Student: What catches my eye on this target is a tyrosine, a broad aromatic ring exposed on a helix with acidic residues close by. The target is the IraD/Gp25-like domain-containing protein from Desulfurobacterium indicum, and the binder is a nanobody. Here are the two chains, each numbered sequentially from its first residue rather than by an antibody scheme.

Target sequence: MVEGIEDLRQRVRIVLETPKGFDPHRPEFGSNIWQWLDRPFTEAMPNVIAEAYEAIERWITDFKVSQIKVEEANENGRFFFSIRGIWNGEAVEVEV

Starting nanobody: EVQLVESGGGLVQAGGSLRLSCVASGINANLYFMAWYRQPPGNERDWVATIFRDGTSYADSVKGRFTVSRDNAKNTLYLQMNSLEPEDTATYYCWDRNDNIWGQGTLVTVSS

The two are predicted to dock like this:
């Protein structure tokens, strides 16, 4: 059973890692962050931030995001995020 | 068409501060997803900071020193730069993600 902030972190991870269209019952669920993985960092960063923000704003409505930090992909070809915001009236930071 | 004009660049000594402005004009101009970039002399353009609806994001090299903000009444994006270092010397550009439009840039020179 996943509770509290860990539940929020897992929900954020899922929405950012799920490509849009992957769930046929919810074709708009997810993000298109994946399309930026092979692009230069300077081109990718504002777009990755925008994709992440829009996905969370749409699908994780109890989390009001104020800051997003993006680390470039590791050897597994993914971005890492540190996301700060307000959840249930508390300032929190989740890492995904 | 949206147009972006940067201003506020100049010569400043290390440790100093400078505030850049980016004025957006045009029909339906908005500052919803905007970014600052910089291009050091002889180098590639590099991302500095992004502002989105209710938040911001910064490159590690400027975090804690630079602050991006927006004044929607004036259609102006700002970059407050504190604790400037010679490595911050660059032409600074604003970018509007919605229309994929760049300004023409403003030069910042930080002397030691």
């Amino acid at each position: 059973m996943v509770e509290g902030i860990e539940d929020l972190r897992q929900r954020v991870r899922i929405v950012l890692e799920t490509p849009k269209g992957f769930d046929p019952h919810r074709p708009e669920f997810g993000s298109n962050i994946w399309q930026w993985l092979d692009r230069p960092f300077t081109e990718a960063m504002p777009n990755v931030i925008a994709e992440a923000y829009e996905a969370i704003e749409r699908w994780i409505t109890d989390f009001k995001v104020s800051q997003i930090k993006v680390e470039e992909a590791n050897e597994n070809g993914r971005f890492f995020f540190s996301i700060r915001g307000i959840w249930n009236g508390e300032a929190v930071e989740v890492e995904v | 068409e949206v147009q972006l004009v940067e201003s506020g660049g100049g010569l400043v000594q290390a440790g100093g501060s400078l505030r850049l402005s980016c004025v957006a004009s045009g029909i339906n101009a908005n500052l919803y997803f905007m970014a600052w970039y910089r291009q050091p002399p002889g180098n590639e353009r590099d991302w500095v900071a992004t502002i989105f609806r209710d938040g911001t994001s910064y490159a590690d090299s400027v975090k804690g020193r630079f602050t991006v903000s927006r004044d929607n009444a004036k259609n102006t994006l700002y970059l407050q730069m504190n604790s400037l270092e010679p490595e911050d010397t660059a032409t600074y550009y604003c970018w509007d993600r919605n229309d994929n439009i760049w300004g023409q840039g403003t030069l910042v020179t930080v002397s030691s």

How does the nanobody meet that tyrosine?

Tutor: That is target Y53. In the starting model, binder F33 in CDR1 and F52 and R53 in CDR2 pack against it. R53 also forms a salt bridge with target E57, and R97 in CDR3 forms one with target E54. Nearby, binder T56 pairs backbone to backbone with target S66 and I68, on a strand. Framework residue W47 covers target T42, M45, P46 and I49. The structures and the effects of mutations are all computed, inferred from how a structure prediction model rates the interface; nothing here is measured. I'll call the best design so far the reference.

Student: Start with CDR2. Binder D54 sits close to target Y53, V65 and S66 but makes only slight contact. What does D54->T do?

Tutor: It is predicted to improve binding, so it becomes the reference. T54 packs on target Y53 and hydrogen-bonds to it, and its side chain also bonds to the backbone of V65. A likely reason is that a small, uncharged hydroxyl side chain suits this spot better than a negative charge.

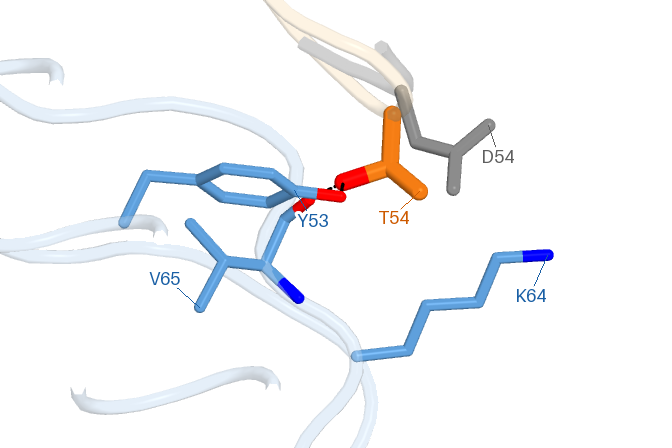
Close-up of D54->T, with the old side chain in gray, the new one in orange and target residues Y53, K64 and V65 in blue. Only one of the repeated predictions is pictured each time, with dashes for its possible hydrogen bonds; a bond that most other predictions lack is treated as absent in the text.

Student: The next design carries F33->R/T56->N. F33 is in CDR1, against target A50, Y53 and E54; T56 is the CDR2 residue paired with the strand.

Tutor: Together they are predicted to strongly impair binding, and the reference stays. The model finds no reliable placement for this variant, so its new contacts can't be read. Arginine could in principle pair with target E54, but it gives up an aromatic ring, which may be the cost. The two mutations can't be separated here.

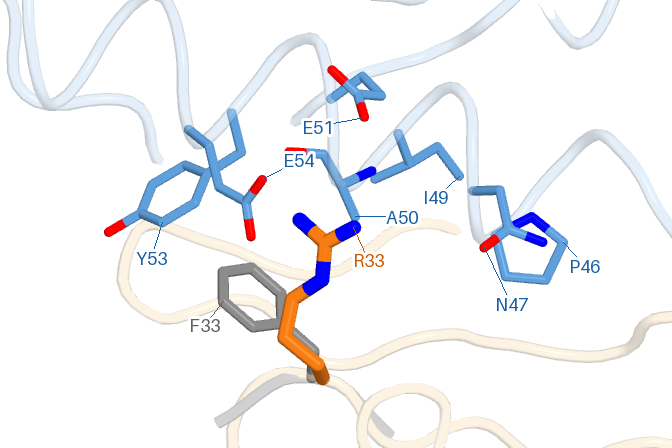
Close-up of F33->R, laid onto the earlier design's pose, with target residues P46, N47, I49, A50, E51, Y53 and E54.

Student: What about G55->A alone? That glycine is in CDR2, lightly touching target V65 and S66.

Tutor: This single methyl group is predicted to strongly destabilize the complex, and the reference is kept. No dependable pose emerges, and the glycine's few contacts don't explain so large an effect. Perhaps there is simply no room for the methyl in this setting.

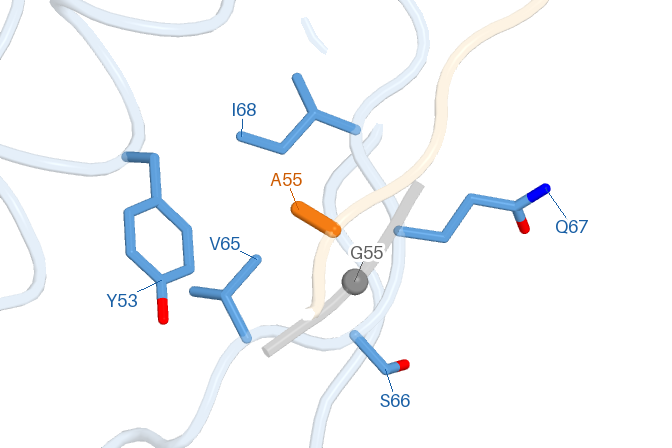
Close-up of G55->A, with target residues Y53, V65, S66, Q67 and I68.

Student: Now F33->I/S57->L. S57, at the end of CDR2, packs on target I49, and its side chain hydrogen-bonds to the backbone of I68.

Tutor: The pair is predicted to impair binding severely, so the reference doesn't change. Again the model can't place the variant with confidence. Isoleucine lacks the aromatic ring, and leucine is much bulkier than serine; either could be to blame, and this design can't say which.

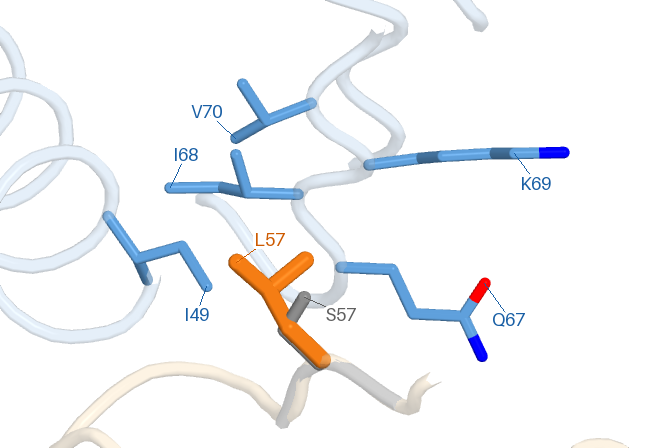
Close-up of S57->L, laid onto the earlier design's pose, with target residues I49, Q67, I68, K69 and V70.

Student: Then T54->N/R97->W. T54 is the threonine now touching target Y53 and V65. R97 bonds to target N47, packs on A50 and forms the salt bridge with E54.

Tutor: A large loss: the design is predicted to strongly destabilize the complex, and the reference holds. Its contacts can't be read reliably. Tryptophan has no positive charge to offer target E54, which is a plausible reason, though T54->N may contribute.

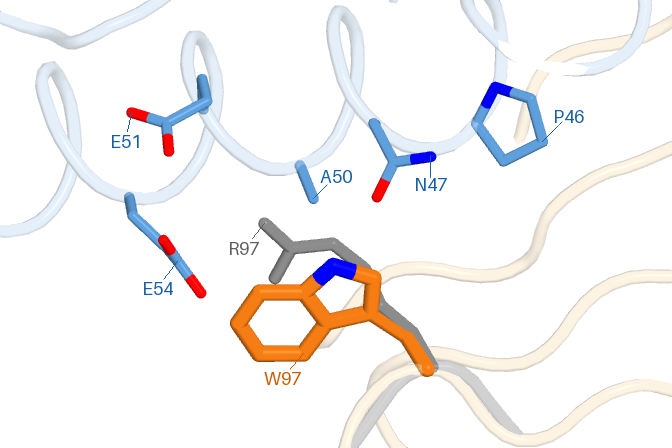
Close-up of R97->W, laid onto the earlier design's pose, with target residues P46, N47, A50, E51 and E54.

Student: F52->W/T56->V is next. In the reference, F52 lies among target I49, Y53, V65, Q67 and I68, while T56 keeps its backbone pairing with S66.

Tutor: That one is predicted to strongly impair binding, leaving the reference in place. No trustworthy pose is available. Tryptophan is larger than phenylalanine and may not fit in this enclosed spot, but the valine came with it, so the blame stays shared.

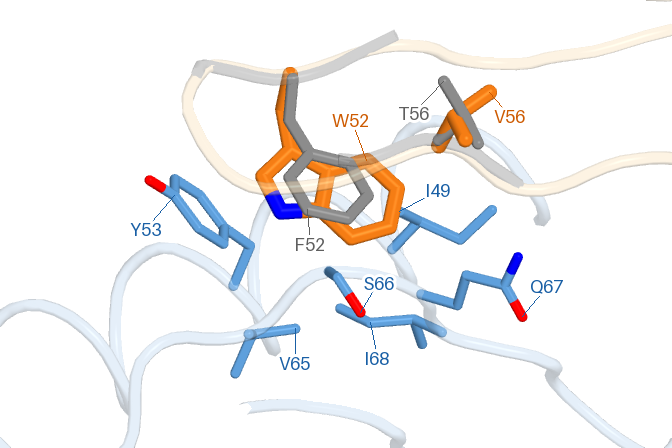
Close-up of F52->W/T56->V, laid onto the earlier design's pose, with target residues I49, Y53, V65, S66, Q67 and I68.

Student: And R53->K/T56->H? R53 packs on target Y53 and pairs with E57.

Tutor: The two are predicted to leave binding about unchanged, and the reference is retained. K53 still packs on target Y53 and keeps the salt bridge with E57, as its positive charge would allow. H56 keeps the backbone hydrogen bond with S66, which doesn't depend on the side chain's own chemistry.

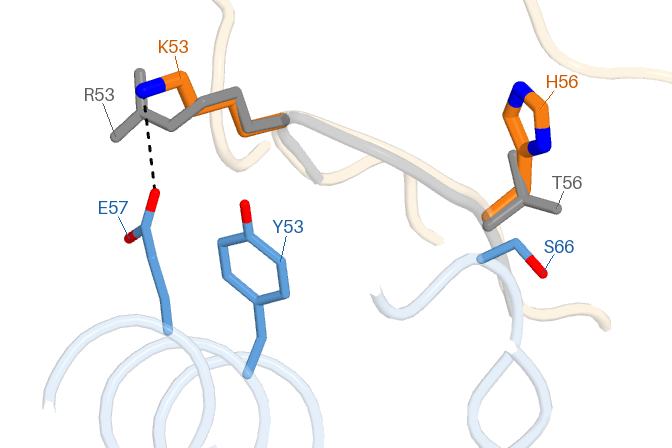
Close-up of R53->K/T56->H, with target residues Y53, E57 and S66.

Student: F33->Y changes only the CDR1 phenylalanine, which still packs on target A50, Y53 and E54. The ring stays and a hydroxyl is added.

Tutor: Even so, it is predicted to strongly destabilize the complex, and the reference stays. The model doesn't settle on a pose, and the old contacts don't explain the result. One guess is that the added hydroxyl needs space that isn't there.

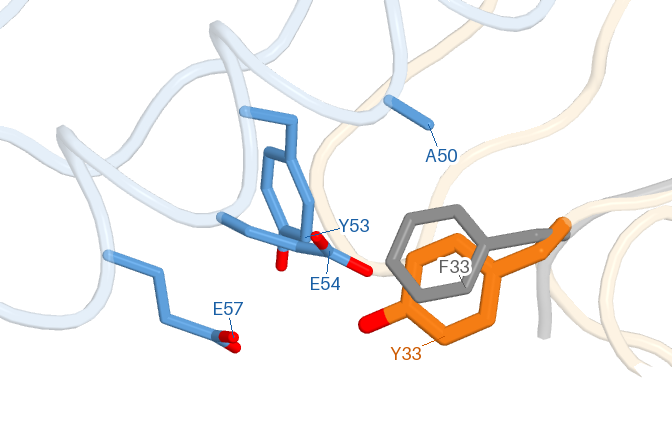
Close-up of F33->Y, laid onto the earlier design's pose, with target residues A50, Y53, E54 and E57.

Student: How about T50->Y/F52->I? T50 packs on target I49, and F52 is its near neighbor in CDR2.

Tutor: This design is predicted to impair binding by a wide margin, so the reference is unchanged. The new contacts are unclear. Tyrosine is far bulkier than threonine and may crowd target I49, but the effect of F52->I can't be split off.

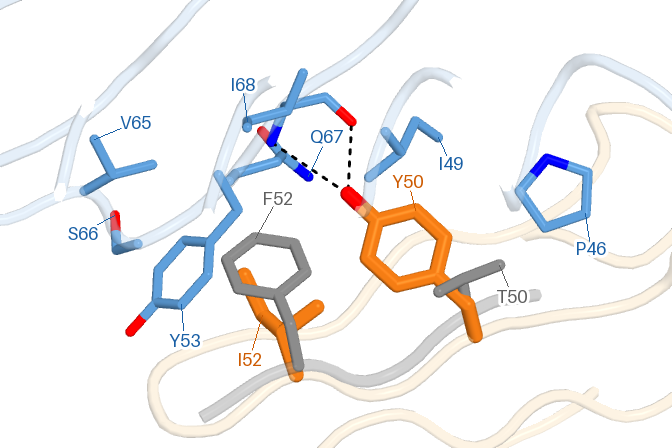
Close-up of T50->Y/F52->I, with target residues P46, I49, Y53, V65, S66, Q67 and I68.

Student: Now F52->V/G55->A, so the alanine at 55 returns, this time with a smaller residue at 52.

Tutor: The combination is predicted to improve binding and becomes the reference. V52 packs on target A50 and Y53, giving up I49, V65, Q67 and I68. A55 packs on Y53, V65 and S66. There are losses too: F33 and T54 no longer pack on Y53, and T54 drops its bond to the backbone of V65. Since G55->A alone fares so badly beside F52, the smaller valine may be what makes room for the methyl. F52->V is not tested alone.

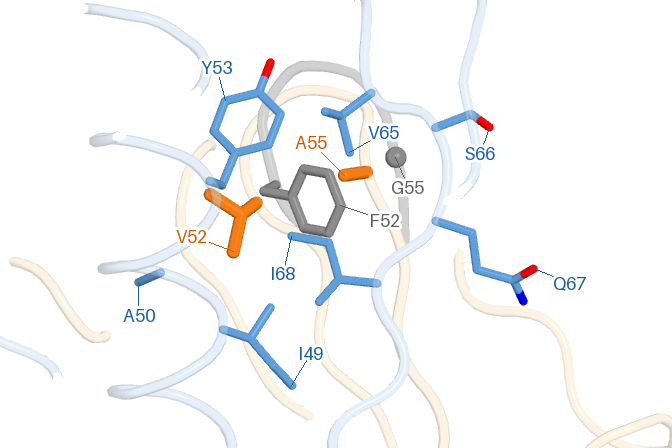
Close-up of F52->V/G55->A, with target residues I49, A50, Y53, V65, S66, Q67 and I68.

Student: On that background, F33->Y/R97->T. F33 now packs only on target E54, and R97 bonds to N47 and packs on A50.

Tutor: It is predicted to strongly impair binding, and the reference remains. No confident contacts can be given. F33->Y does similar damage alone on the earlier reference, so it may suffice here. Threonine is also shorter than arginine and uncharged, so it could add to the loss.

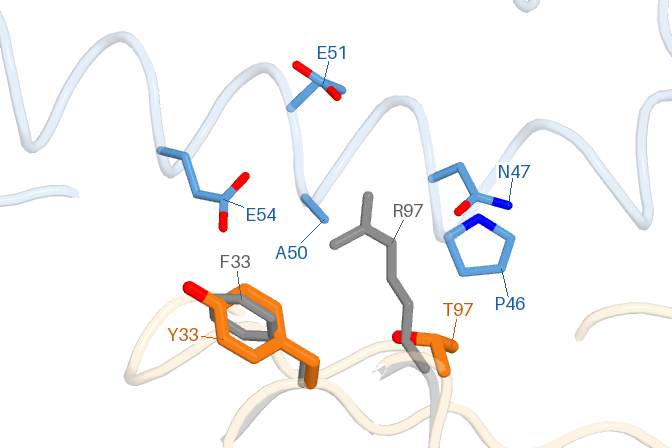
Close-up of F33->Y/R97->T, laid onto the earlier design's pose, with target residues P46, N47, A50, E51 and E54.

Student: And T54->S, where the residue now only grazes target Y53, V65 and S66?

Tutor: Little changes: it is predicted neither to stabilize nor to destabilize the complex appreciably, and the reference is kept. S54 has the same slight contacts. Serine is small and keeps the hydroxyl, which fits with the near-neutral result.

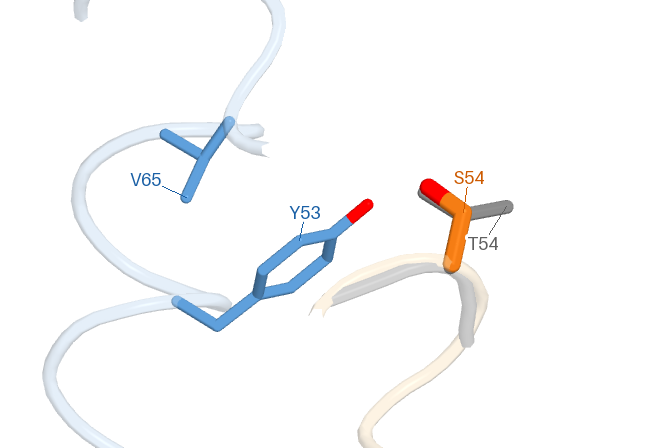
Close-up of T54->S, with target residues Y53 and V65.

Student: V52->F/T54->F puts a phenylalanine back at 52 and a second one at 54.

Tutor: That is predicted to strongly destabilize the complex, so the reference stands. This time the contacts are readable. F52 packs on target A50 and Y53 and gains E54, F54 still makes only slight contact, and A55 loses its packing on V65. More aromatic surface doesn't help here. F52 and A55 together also fare badly in the G55->A design, so crowding between them is a fair inference, though F54 may add to it.

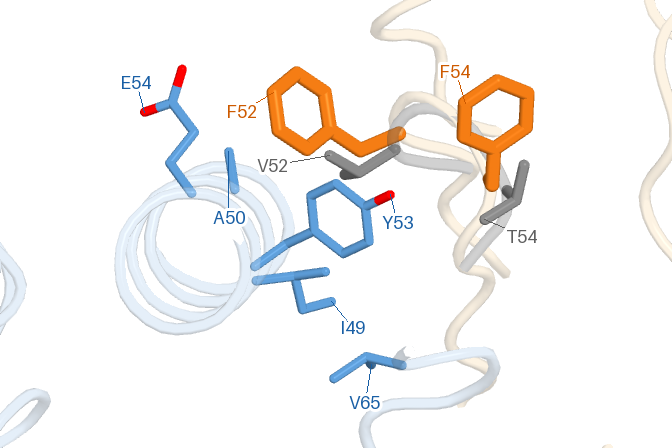
Close-up of V52->F/T54->F, with target residues I49, A50, Y53, E54 and V65.

Student: Next, T56->A/R97->Y. T56 now pairs through its backbone with both S66 and I68 of the target, and R97 still holds N47 and A50.

Tutor: The pair is predicted to impair binding severely, and the reference doesn't move. The pose is too uncertain to interpret. Tyrosine lacks arginine's positive charge, which may matter beside the target's acidic helix, but the share of each mutation is open.

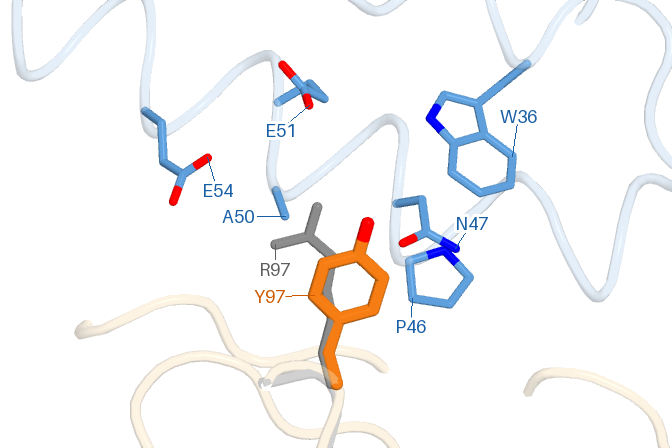
Close-up of R97->Y, laid onto the earlier design's pose, with target residues W36, P46, N47, A50, E51 and E54.

Student: T54->W/S57->L brings leucine back at 57, where the serine touches target I49 and bonds to the backbone of I68.

Tutor: It is predicted to strongly impair binding; the reference is retained. No reliable pose is found. Both replacements are much larger than the residues they replace, so bulk is the simplest suspect, without telling us which one matters more.

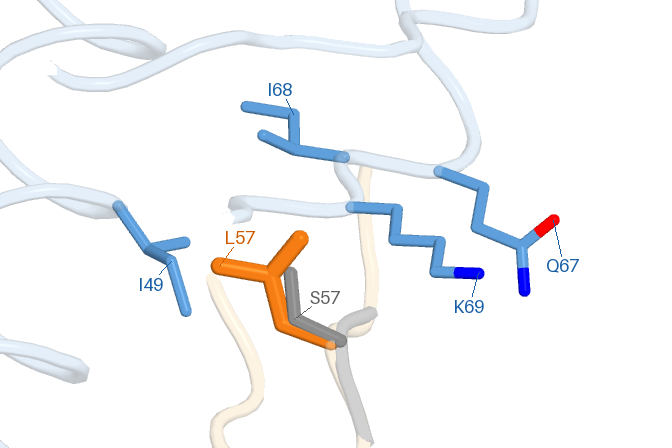
Close-up of S57->L, laid onto the earlier design's pose, with target residues I49, Q67, I68 and K69.

Student: Can T56->A be judged alone?

Tutor: Yes. It is predicted to impair binding, plainly but less drastically than when paired with R97->Y, so the tyrosine probably adds harm there. The reference stays. A56 keeps the backbone bond with target S66 but loses the one with I68. R97 gains a salt bridge with E51, which evidently doesn't make up for it. Weaker strand pairing is a reasonable explanation.

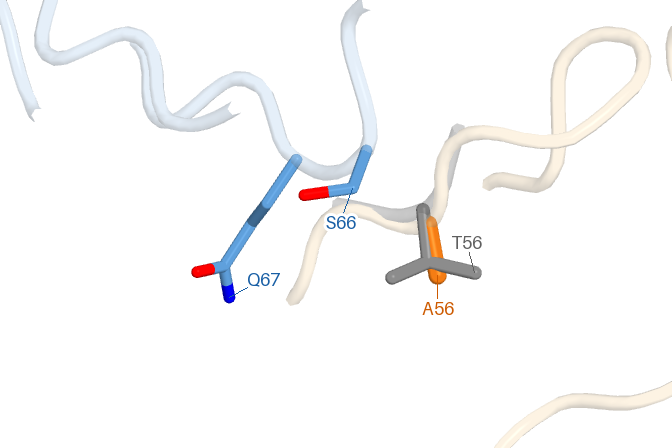
Close-up of T56->A, with target residues S66 and Q67.

Student: Then F33->N/R97->H, at the two positions facing target E54 and N47.

Tutor: Together they are predicted to strongly destabilize the complex, and the reference holds. Their contacts can't be assigned. Asparagine has no ring, and histidine is shorter than arginine and mostly uncharged at neutral pH; both may count.

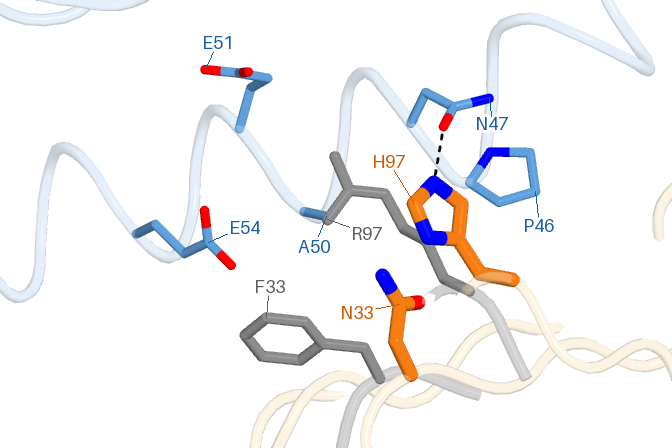
Close-up of F33->N/R97->H, with target residues P46, N47, A50, E51 and E54.

Student: F33->H/S57->A tries a different ring at 33 and a smaller residue at 57.

Tutor: This design is predicted to improve binding and is the new reference. H33 still packs on target E54 and now hydrogen-bonds to it. A57 keeps its packing on I49 but loses the side-chain bond to the backbone of I68. The new polar contact with an acidic residue may outweigh that loss, but neither mutation is tested alone.

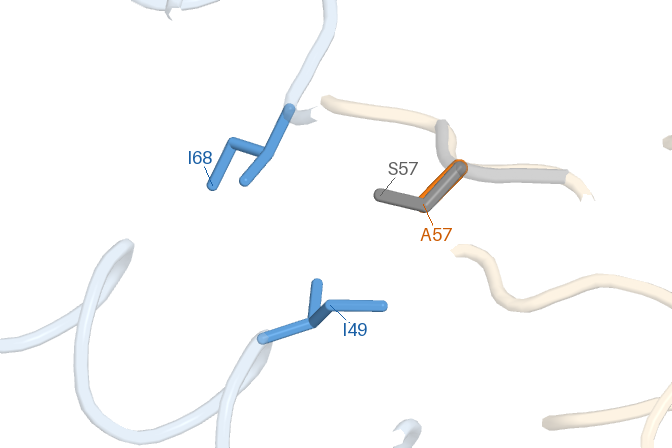
Close-up of S57->A, with target residues I49 and I68.

Student: And N28->I/N98->R? One is in CDR1, the other in CDR3, and neither has a steady contact with the target.

Tutor: They are predicted to make no real difference to binding, so the reference is kept. I28 and R98 don't gain a steady contact either, which fits the flat result.

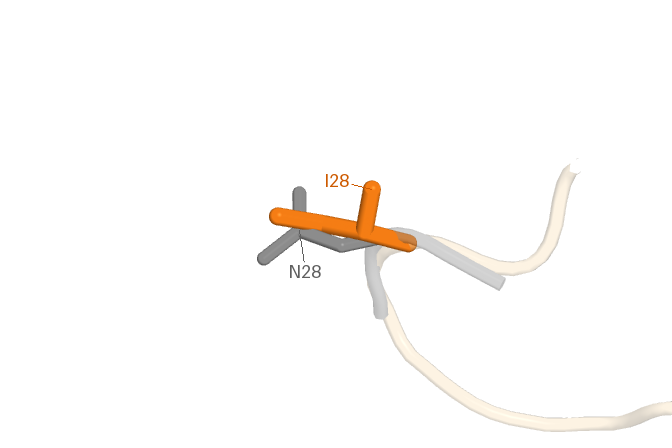
Close-up of N28->I, where no target residue is close enough to be drawn.

Student: So which design comes out best overall?

Tutor: The one with F33->H/S57->A, which also carries D54->T and F52->V/G55->A. It is predicted to bind far better than the starting nanobody, with moderate confidence in the modelled interface.

Best design: EVQLVESGGGLVQAGGSLRLSCVASGINANLYHMAWYRQPPGNERDWVATIVRTATAYADSVKGRFTVSRDNAKNTLYLQMNSLEPEDTATYYCWDRNDNIWGQGTLVTVSS

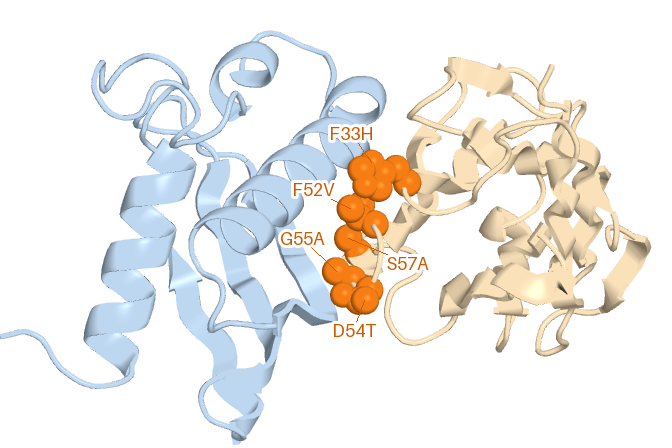
The whole complex, with the target in pale blue, the binder in pale orange and the side chains that differ from the start as orange spheres.

Student: What does this target want from a binder, then?

Tutor: For the acidic helix, the predictions favor positive charge at 53 and 97. At 53, lysine serves about as well as arginine, pairing with target E57. At 97, arginine reaches target N47, A50 and E54, and no design that replaces it holds up, though each also changes another residue. Position 33 is demanding: histidine, beside target E54, is in the best design, while tyrosine fails even alone. Arginine, isoleucine and asparagine fail in company.

Around target Y53 and the strand, they favor compact CDR2 side chains. Valine at 52 with alanine at 55 works as a pair, but that alanine fails beside phenylalanine. Position 54 favors a small hydroxyl residue, threonine or serine, over aspartate. Position 56 should keep its backbone pairing with target S66 and I68; histidine is tolerated there, while alanine costs something. At 57, alanine is acceptable in the best design, and leucine appears only in failures. Tyrosine at 50 is also suspect, though tested only with a partner.

W47, packed over target F41, T42, M45, P46 and I49, is never varied, so its importance is inferred from contacts alone. What to avoid, above all, is added bulk in CDR2 and loss of the positive charge at 97. Whether any of these designs really binds remains unknown.